# Notebook: a helical minibinder against a bacterial pilus usher protein

The target was a fimbria/pilus outer membrane usher protein from Pseudomonadota, or possibly one domain of it. Ushers help assemble pili and export them across the outer membrane.

Target sequence: DRPGTSKQYQVGYKNAWRSVNYGFSALRTEEGVLGRSDTQYLLSMSVPLGRGTHPVSFSADLGVRDRGGYDNSRVGITGSAGVDNNFSYGAALSDSREGGTTAIGNAEYRSRYSALNATYSHSRDFRQASVG

The site posed a mixed chemical problem. Most of it was strand, studded with greasy and aromatic side chains such as target Trp17, Phe24, Tyr41, Phe58, Val75 and Phe87. Around these sat polar and charged groups: target Arg18, Arg51, His54, Asp66 and Asp95. A binder had to cover the greasy surface without burying unpaired charge, and to meet the charged groups with suitable partners.

The starting binder was an 84-residue minibinder that met the site with two helices. In helix 1, Met18 and Leu29 lay against greasy strand residues, and Lys10 paired with target Asp66. In helix 2, Phe71 covered target Trp17 and Tyr22, while Glu67 paired with target Arg18.

Starting binder: SKEKEEEKEKIKKIFKEMYEIAKRMAEKLLKIIREAKKAVKDSSKEAKEAVEEAEESLEEVLELMKELYEFPEKTIEEIFEKLD

Backbone model:
């Protein structure tokens, strides 16, 4: 319609197999008169893995482009433990083509008076930790 | 048409690549959690419990991935069959 405007087309599909919930989508971007196009493919999944009274979940998200190849990915797990699920935790690994790999961990303890949490991240160039 | 067949094969290849990436990333995360398990062996019951549950859960995910090796390919074929 307007000169120089890029166009985007998207298709998506979601379904489940046993306990795995997954999604796939493709996003195509077409750039004007030059005829350049790129398609980004995204995959997501989550798997509930709870045992008894405390839920645990795994998730993954991945991105690939047909012109640039691998773009980014992330996997992670979250869950809870303790009496009445008062201890929450997570661990994740993310990676990007340009930024490298980062590992992340977190935990939170909750009481009727307060919540304490801690996080830690580790990447090629930085380490960071916090307590709140 | 031939153009649709070529696009279909391209998408199947991309799915297989994404499956392999997800598997490798989950394996790396499991290794990290196993190292964390060693680091917390003298810590609180809740911390040890959490790391053990994370390890067992990732092992279960990896076993599901072995059973799902052909899953993305079957899903793509099913979608394209419905579009025909």
């Amino acid at each position: 319609d307007r000169p120089g405007t890029s166009k985007q087309y998207q298709v998506g599909y979601k379904n489940a197999w046993r306990s795995v919930n997954y999604g796939f989508s493709a996003l195509r971007t077409e750039e004007g008169v030059l005829g350049r196009s790129d398609t980004q493919y995204l995959l997501s999944m989550s798997v509930p893995l709870g045992r008894g009274t405390h839920p645990v979940s795994f998730s993954a998200d991945l991105g690939v482009r047909d012109r640039g190849g691998y773009d980014n990915s992330r996997v992670g797990i979250t869950g809870s433990a303790g009496v009445d699920n008062n201890f929450s935790y997570g661990a994740a690994l993310s990676d990007s083509r340009e930024g490298g790999t980062t590992a992340i961990g977190n935990a939170e303890y909750r009481s009727r008076y307060s919540a304490l949490n801690a996080t830690y991240s580790h990447s090629r160039d930085f380490r960071q930790a916090s307590v709140g | 048409s031939k153009e649709k067949e070529e696009e279909k094969e391209k998408i199947k290849k991309i799915f297989k690549e994404m499956y392999e990436i997800a598997k490798r990333m989950a394996e790396k995360l499991l290794k990290i959690i196993r190292e964390a398990k060693k680091a917390v062996k003298d810590s609180s019951k809740e911390a040890k419990e959490a790391v053990e549950e994370a390890e067992e859960s990732l092992e279960e995910v990896l076993e599901l991935m072995k059973e799902l090796y052909e899953f993305p390919e079957k899903t793509i074929e099913e979608i394209f069959e419905k579009l025909d």

Everything reported here, structures and outcomes alike, was computed; no binding was measured. Each candidate was compared with the parent, meaning the best design so far.

## 1. Lys13Arg, Met25Gln, Lys28Arg

Once Lys13Arg, Met25Gln and Lys28Arg were introduced together, the predicted interaction between binder and target strengthened. All three mutations went into the new parent.

Met25, in helix 1, had touched target Ser73, Val75, Leu93, Ser94 and Asp95; Gln25 kept only Val75. Residue 28 went from a firm contact with target Leu93 to a marginal one, and residue 13 had no steady contact in either form. An uncharged polar side chain may simply suit the mixed surface around residue 25, but the mutations were not separated.

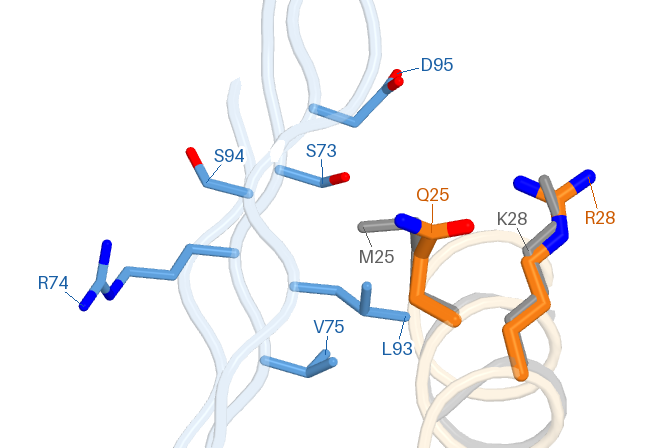
Close-up of Met25Gln and Lys28Arg near target Val75, Leu93 and Asp95, with the old side chains in gray, the new ones in orange and the target's residues in blue. Dashes in these pictures mark polar contacts in a single prediction; the description keeps to bonds found in a majority of the models.

## 2. Gln25Glu, Glu67Asp, Ile79Met

Following Gln25Glu, Glu67Asp and Ile79Met, this binder was predicted to bind the target less tightly than the parent, which stayed in place.

Glu25 still touched target Val75, and Asp67 kept both the contact with target Trp17 and the salt bridge to target Arg18. Met79, near the end of helix 2, held target Tyr13 and added Phe24. The contacts therefore showed little damage. One possible reason is the new negative charge at residue 25, in the neighborhood of target Asp95.

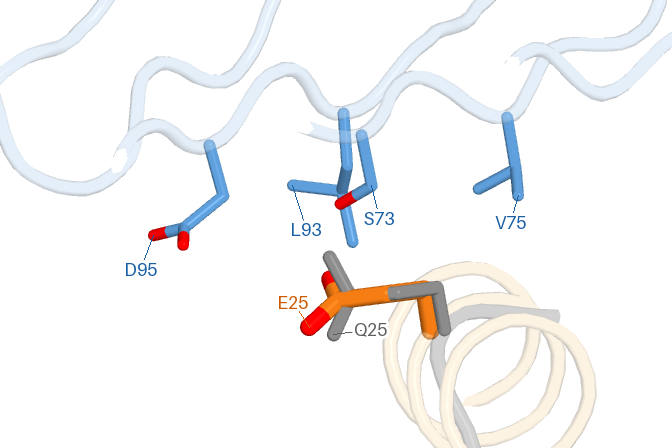
Close-up of Gln25Glu, with target Ser73, Val75, Leu93 and Asp95 drawn.

## 3. Arg28Gln, Ala54Gly, Glu67Asp

With Arg28Gln, Ala54Gly and Glu67Asp, the predicted affinity of the binder for the target fell sharply. The parent was kept.

Gln28 touched target Leu93 as lightly as Arg28 had, and Asp67 again kept target Trp17 and Arg18. Ala54, in the middle of helix 2, had rested on target Ile77; Gly54 only grazed it. Glycine has no side chain to offer a greasy neighbor, which may have contributed. Met18 also lost target Tyr41, although it had not been mutated.

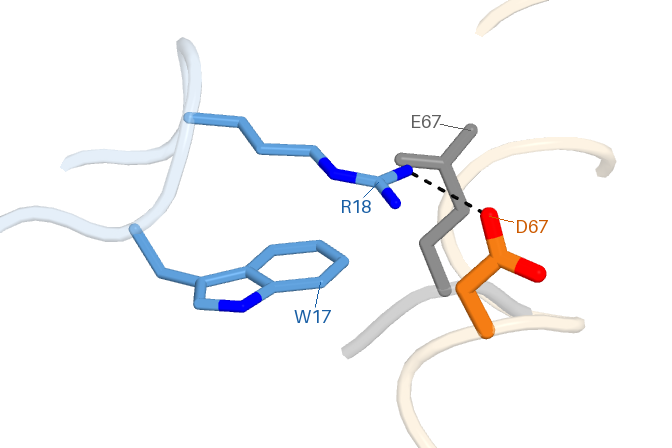
Close-up of Glu67Asp, with target Trp17 and Arg18 drawn.

## 4. Glu46Ser, Leu64Glu

Glu46Ser with Leu64Glu, when compared with the parent, produced much looser predicted binding. Neither mutation was kept.

Glu46, early in helix 2, had lain against target Phe87; Ser46 had no steady contact. Leu64, farther along the same helix, had lightly touched a group including target Trp17, Val20 and Val47, whereas Glu64 grazed only Ser19 and Val20. Placing a negative charge beside these greasy residues was probably costly.

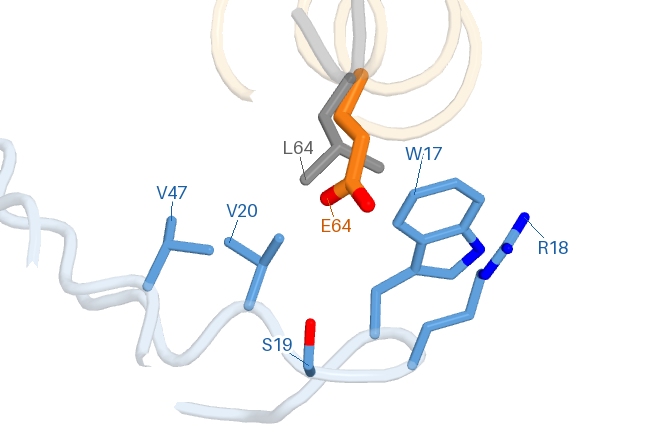
Close-up of Leu64Glu, with target Trp17, Arg18, Ser19, Val20 and Val47 drawn.

## 5. Ile14Pro, Ala54Glu, Lys82Leu

Entry Ile14Pro, Ala54Glu, Lys82Leu — predicted effect: strongly unfavorable for binding. The parent did not change.

Ile14, in helix 1, had covered target Tyr41, and Pro14 lost that contact. Glu54 kept target Ile77 and added Tyr89, while residue 82 stayed on target Tyr13. Proline disrupts helices, so Ile14Pro is a plausible source of trouble, though the other two mutations cannot be cleared.

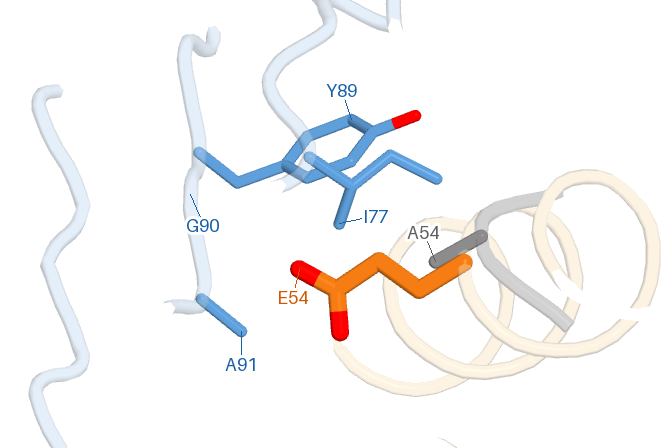
Close-up of Ala54Glu, with target Ile77, Tyr89, Gly90 and Ala91 drawn.

## 6. Ile14Phe, Ile79Glu

In the Ile14Phe, Ile79Glu variant, the bond with the target was predicted to be far weaker than in the parent. Both mutations were dropped.

Phe14 kept target Tyr41 and added Val64. Glu79 replaced a greasy contact with target Tyr13 by a hydrogen bond to it. Elsewhere, Ala26 and Met65 of the binder both lost target Phe58. The local contacts did not account for so large a drop; a bulkier residue 14 may have disturbed the fit of helix 1.

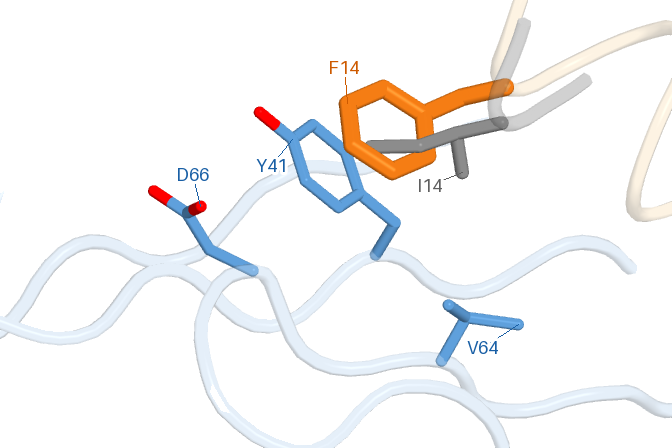
Close-up of Ile14Phe, with target Tyr41, Val64 and Asp66 drawn.

## 7. Glu53Leu, Ser57Gly

Once Glu53Leu and Ser57Gly were introduced, the interaction was predicted to strengthen. Both mutations joined the parent.

Glu53, in helix 2, had touched target Val56; Leu53 touched His54 instead. Residue 57 made only light contacts before and after, still grazing target Leu49 and Ile77 but no longer Val56. Removing an acid from a partly greasy surface may have helped, although the pair was tested only together.

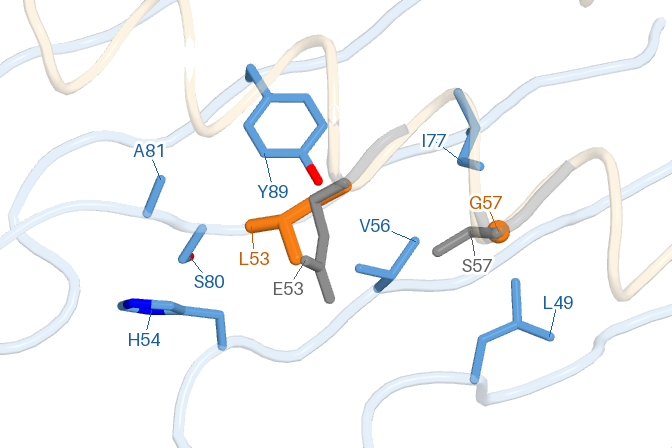
Close-up of Glu53Leu and Ser57Gly, with target residues including Leu49, His54, Val56 and Ile77 drawn.

## 8. Leu64Ile, Leu68Phe

Following Leu64Ile and Leu68Phe, this binder was predicted to bind about as tightly as the parent. The parent was left unchanged.

Ile64 still brushed target Trp17, Ser19, Val20 and Val47, exchanging Arg18 for Leu49. Phe68, one helical turn further on, kept the contact with target Trp17 that Leu68 had made. Both positions stayed greasy, which fits the small net effect.

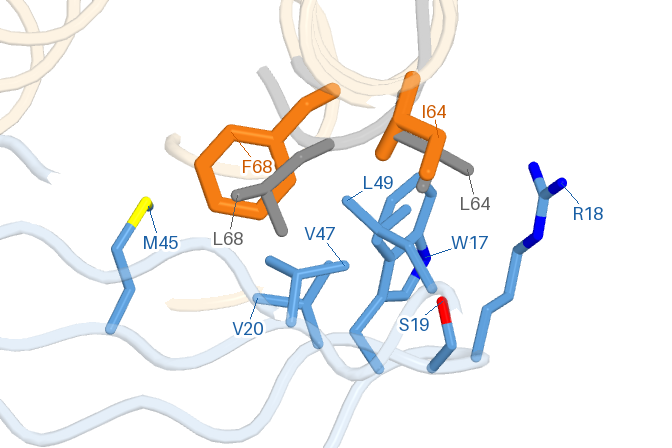
Close-up of Leu64Ile and Leu68Phe, with target residues including Trp17, Val20, Met45 and Val47 drawn.

## 9. Glu17Arg, Ala50Val, Gly57Ala, Glu67Lys

With Glu17Arg, Ala50Val, Gly57Ala and Glu67Lys, the predicted affinity fell steeply. None was carried forward.

The model gave no trustworthy placement for this candidate, so its new contacts could not be read. In the parent, Ala50 lay on target Phe87 and Tyr89, and Glu67 paired with target Arg18. Lys67 would turn that attraction into repulsion between positive charges, a likely contributor among four mutations.

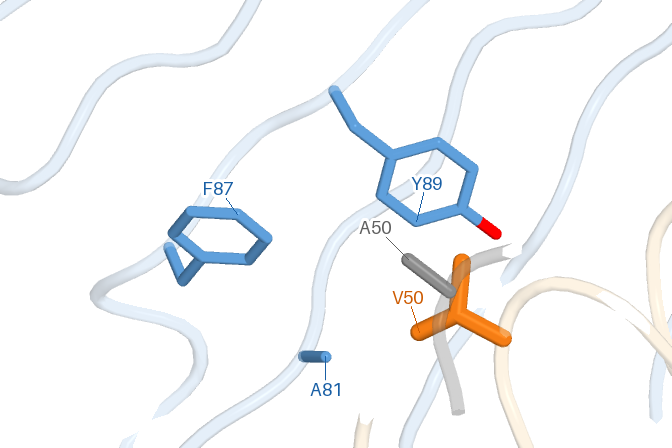
Close-up of Ala50Val, with target Ala81, Phe87 and Tyr89 drawn.

## 10. Gln25Tyr, Glu49Tyr

Gln25Tyr with Glu49Tyr, when compared with the parent, produced much looser predicted binding, and the parent stood.

In the parent, Gln25 hydrogen-bonded to target Ser73 and touched Val75. Glu49, in helix 2, hydrogen-bonded to target His54 and to the backbone of Gly82, and lay on Ala81. The placement of the new candidate was again unreliable. Tyrosine is much larger than either residue it replaced, so crowding is a reasonable suspicion.

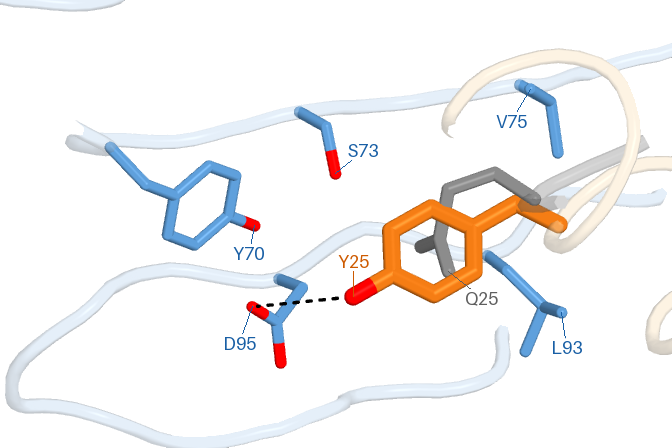
Close-up of Gln25Tyr, with target Tyr70, Ser73, Val75, Leu93 and Asp95 drawn.

## 11. Leu29Gln, Glu60Lys

Entry Leu29Gln, Glu60Lys — predicted effect: strongly unfavorable for binding. Neither mutation was retained.

Leu29, in helix 1, had covered target Val75, Gly76, Ala91, Ala92 and Leu93, and Glu60, in helix 2, had rested on target Leu49. No dependable arrangement emerged for the mutant. A polar amide is poorly matched to the largely greasy surface under residue 29, which may explain part of the loss.

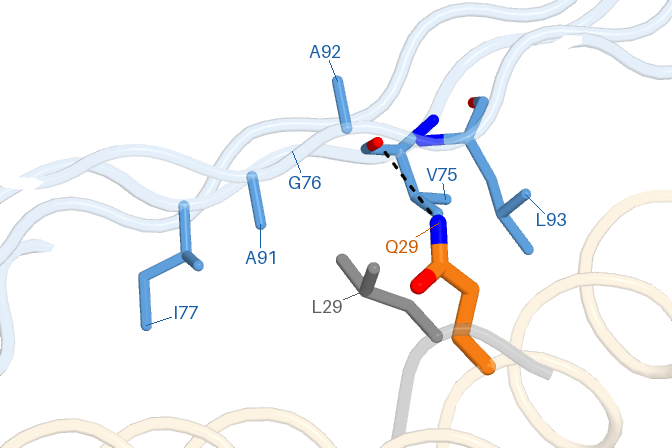
Close-up of Leu29Gln, with target Val75, Gly76, Ile77, Ala91, Ala92 and Leu93 drawn.

## 12. Lys10Glu, Glu46Val, Leu68Phe

In the Lys10Glu, Glu46Val, Leu68Phe variant, the bond with the target was predicted to be weaker than in the parent, which was retained.

Lys10, near the start of helix 1, lost its salt bridge with target Asp66 on becoming Glu10. Val46 kept target Phe87 and added Ala81, while Phe68 kept target Trp17 and added Tyr22. The likeliest liability was residue 10, where an acid now faced an acid.

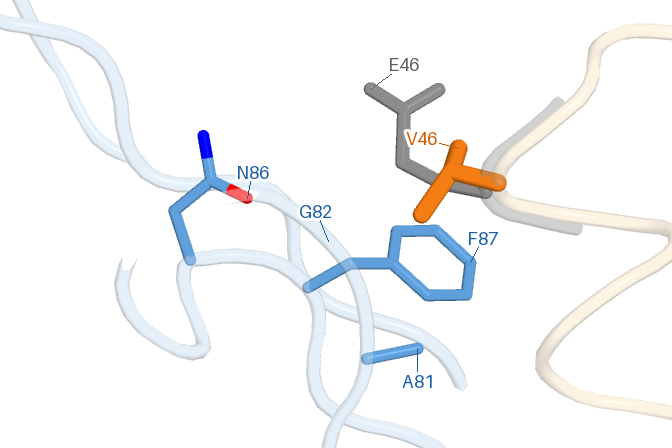
Close-up of Glu46Val, with target Ala81, Gly82, Asn86 and Phe87 drawn.

## 13. Leu29Ile, Phe71Tyr

Once Leu29Ile and Phe71Tyr were introduced, the predicted interaction weakened greatly. The parent was not replaced.

Ile29 kept target Val75, Ala92 and Leu93 but lost Gly76 and Ala91. Phe71, late in helix 2, had covered target Trp17; Tyr71 had no steady contact. Losing greasy contact in both helices fits the result, but the two effects could not be told apart.

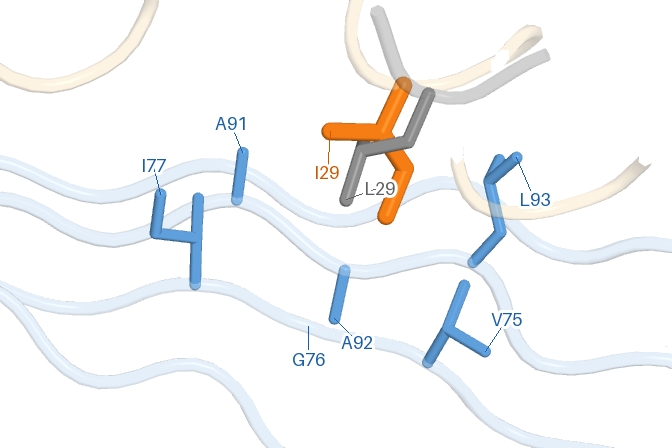
Close-up of Leu29Ile, with target Val75, Gly76, Ile77, Ala91, Ala92 and Leu93 drawn.

## 14. Ile14Thr, Glu60Ala

Following Ile14Thr and Glu60Ala, this binder was predicted to bind the target far less tightly. The parent remained.

Thr14 still touched target Tyr41, and Ala60 only skimmed target Leu49, where Glu60 had made a firmer contact. Binder Ala26 lost target Phe58, and binder Phe71 lost target Trp17, though neither had been mutated. Threonine is smaller and more polar than isoleucine, which may have weakened the cover over Tyr41.

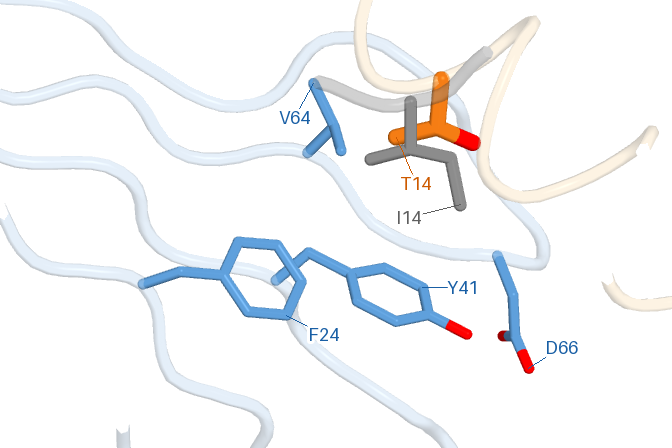
Close-up of Ile14Thr, with target Phe24, Tyr41, Val64 and Asp66 drawn.

## 15. Phe15Met, Met18Phe, Ala50Glu

With Phe15Met, Met18Phe and Ala50Glu, the predicted affinity dropped heavily. All three mutations were discarded.

In helix 1, Phe15 had met target Phe24, but Met15 met Leu43. Met18 had touched target Phe24, Tyr41, Leu42, Leu43 and Val64; Phe18 moved to a set including Ser44, Met45, Asp61 and Leu62. Glu50 kept target Phe87 and Tyr89. Exchanging side chains of different shape probably upset the fit of helix 1.

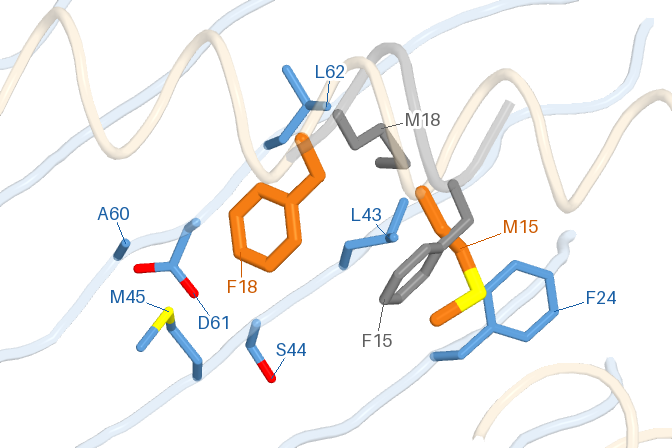
Close-up of Met18Phe and Phe15Met, with target residues including Phe24, Leu43, Met45 and Leu62 drawn.

## 16. Val61Ala, Leu68Phe, Pro72Leu, Glu81Ala

Val61Ala, Leu68Phe, Pro72Leu and Glu81Ala, when compared with the parent, produced much tighter predicted binding. All four became part of the parent.

Leu68 had touched only target Trp17, whereas Phe68 reached Trp17, Val20, Tyr22 and Met45. Nearby, binder Leu64 firmed up on target Val20 and Val47, and binder Met65 gained target Met45. Ala61 kept target Phe58 but gave up Leu49; residues 72 and 81 had no steady contact before or after. The larger aromatic ring may have helped, but neither earlier combination containing Leu68Phe was predicted to bind more tightly than its parent, so the gain belongs to the set.

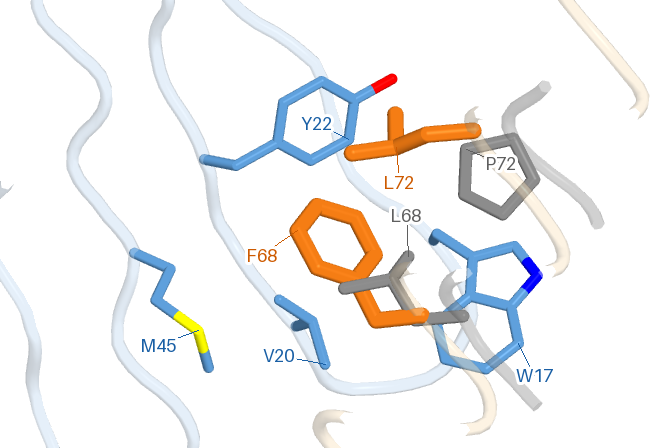
Close-up of Leu68Phe and Pro72Leu, with target Trp17, Val20, Tyr22 and Met45 drawn.

## The best design

The last parent was the best design overall, with predicted binding far stronger than the starting binder's. It carried Lys13Arg, Met25Gln, Lys28Arg, Glu53Leu, Ser57Gly, Val61Ala, Leu68Phe, Pro72Leu and Glu81Ala.

Final binder: SKEKEEEKEKIKRIFKEMYEIAKRQAERLLKIIREAKKAVKDSSKEAKEAVELAEEGLEEALELMKEFYEFLEKTIEEIFAKLD

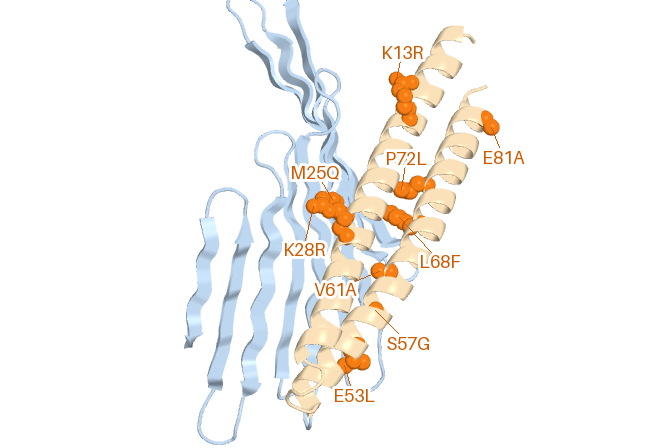
The whole final complex, with the target in pale blue, the binder in pale orange and the side chains that differ from the start as orange spheres.

## What this target wants from a binder

The predictions favor a greasy face on each helix. In helix 1, Ile14, Phe15, Met18 and Leu29 cover target strand residues from Phe24 and Tyr41 to Val75 and Leu93. Every candidate that altered one of them was predicted to fare much worse, even with a greasy replacement, though always alongside other mutations. In helix 2, Leu64, Phe68 and Phe71 gather around target Trp17. Residue 64 tolerated isoleucine, while glutamate there accompanied a large predicted loss.

Charge should be matched. The predictions favor a basic residue 10 facing target Asp66 and an acidic residue 67 facing target Arg18. Aspartate at 67 kept its contacts, yet appeared only in candidates predicted to be weaker. Glu49 is best left to meet target His54 and Gly82. At residue 25, glutamine did better in the predictions than glutamate or tyrosine, within mixed sets.

Small residues suit positions 50 and 54, near target Ile77, Phe87 and Tyr89; alanine is the predicted favorite at both, since each change there came with a large predicted loss. The things to avoid are proline at residue 14, an acid at residue 64, and like charges facing each other. Because mutations were always combined, these remain leanings, not proven rules.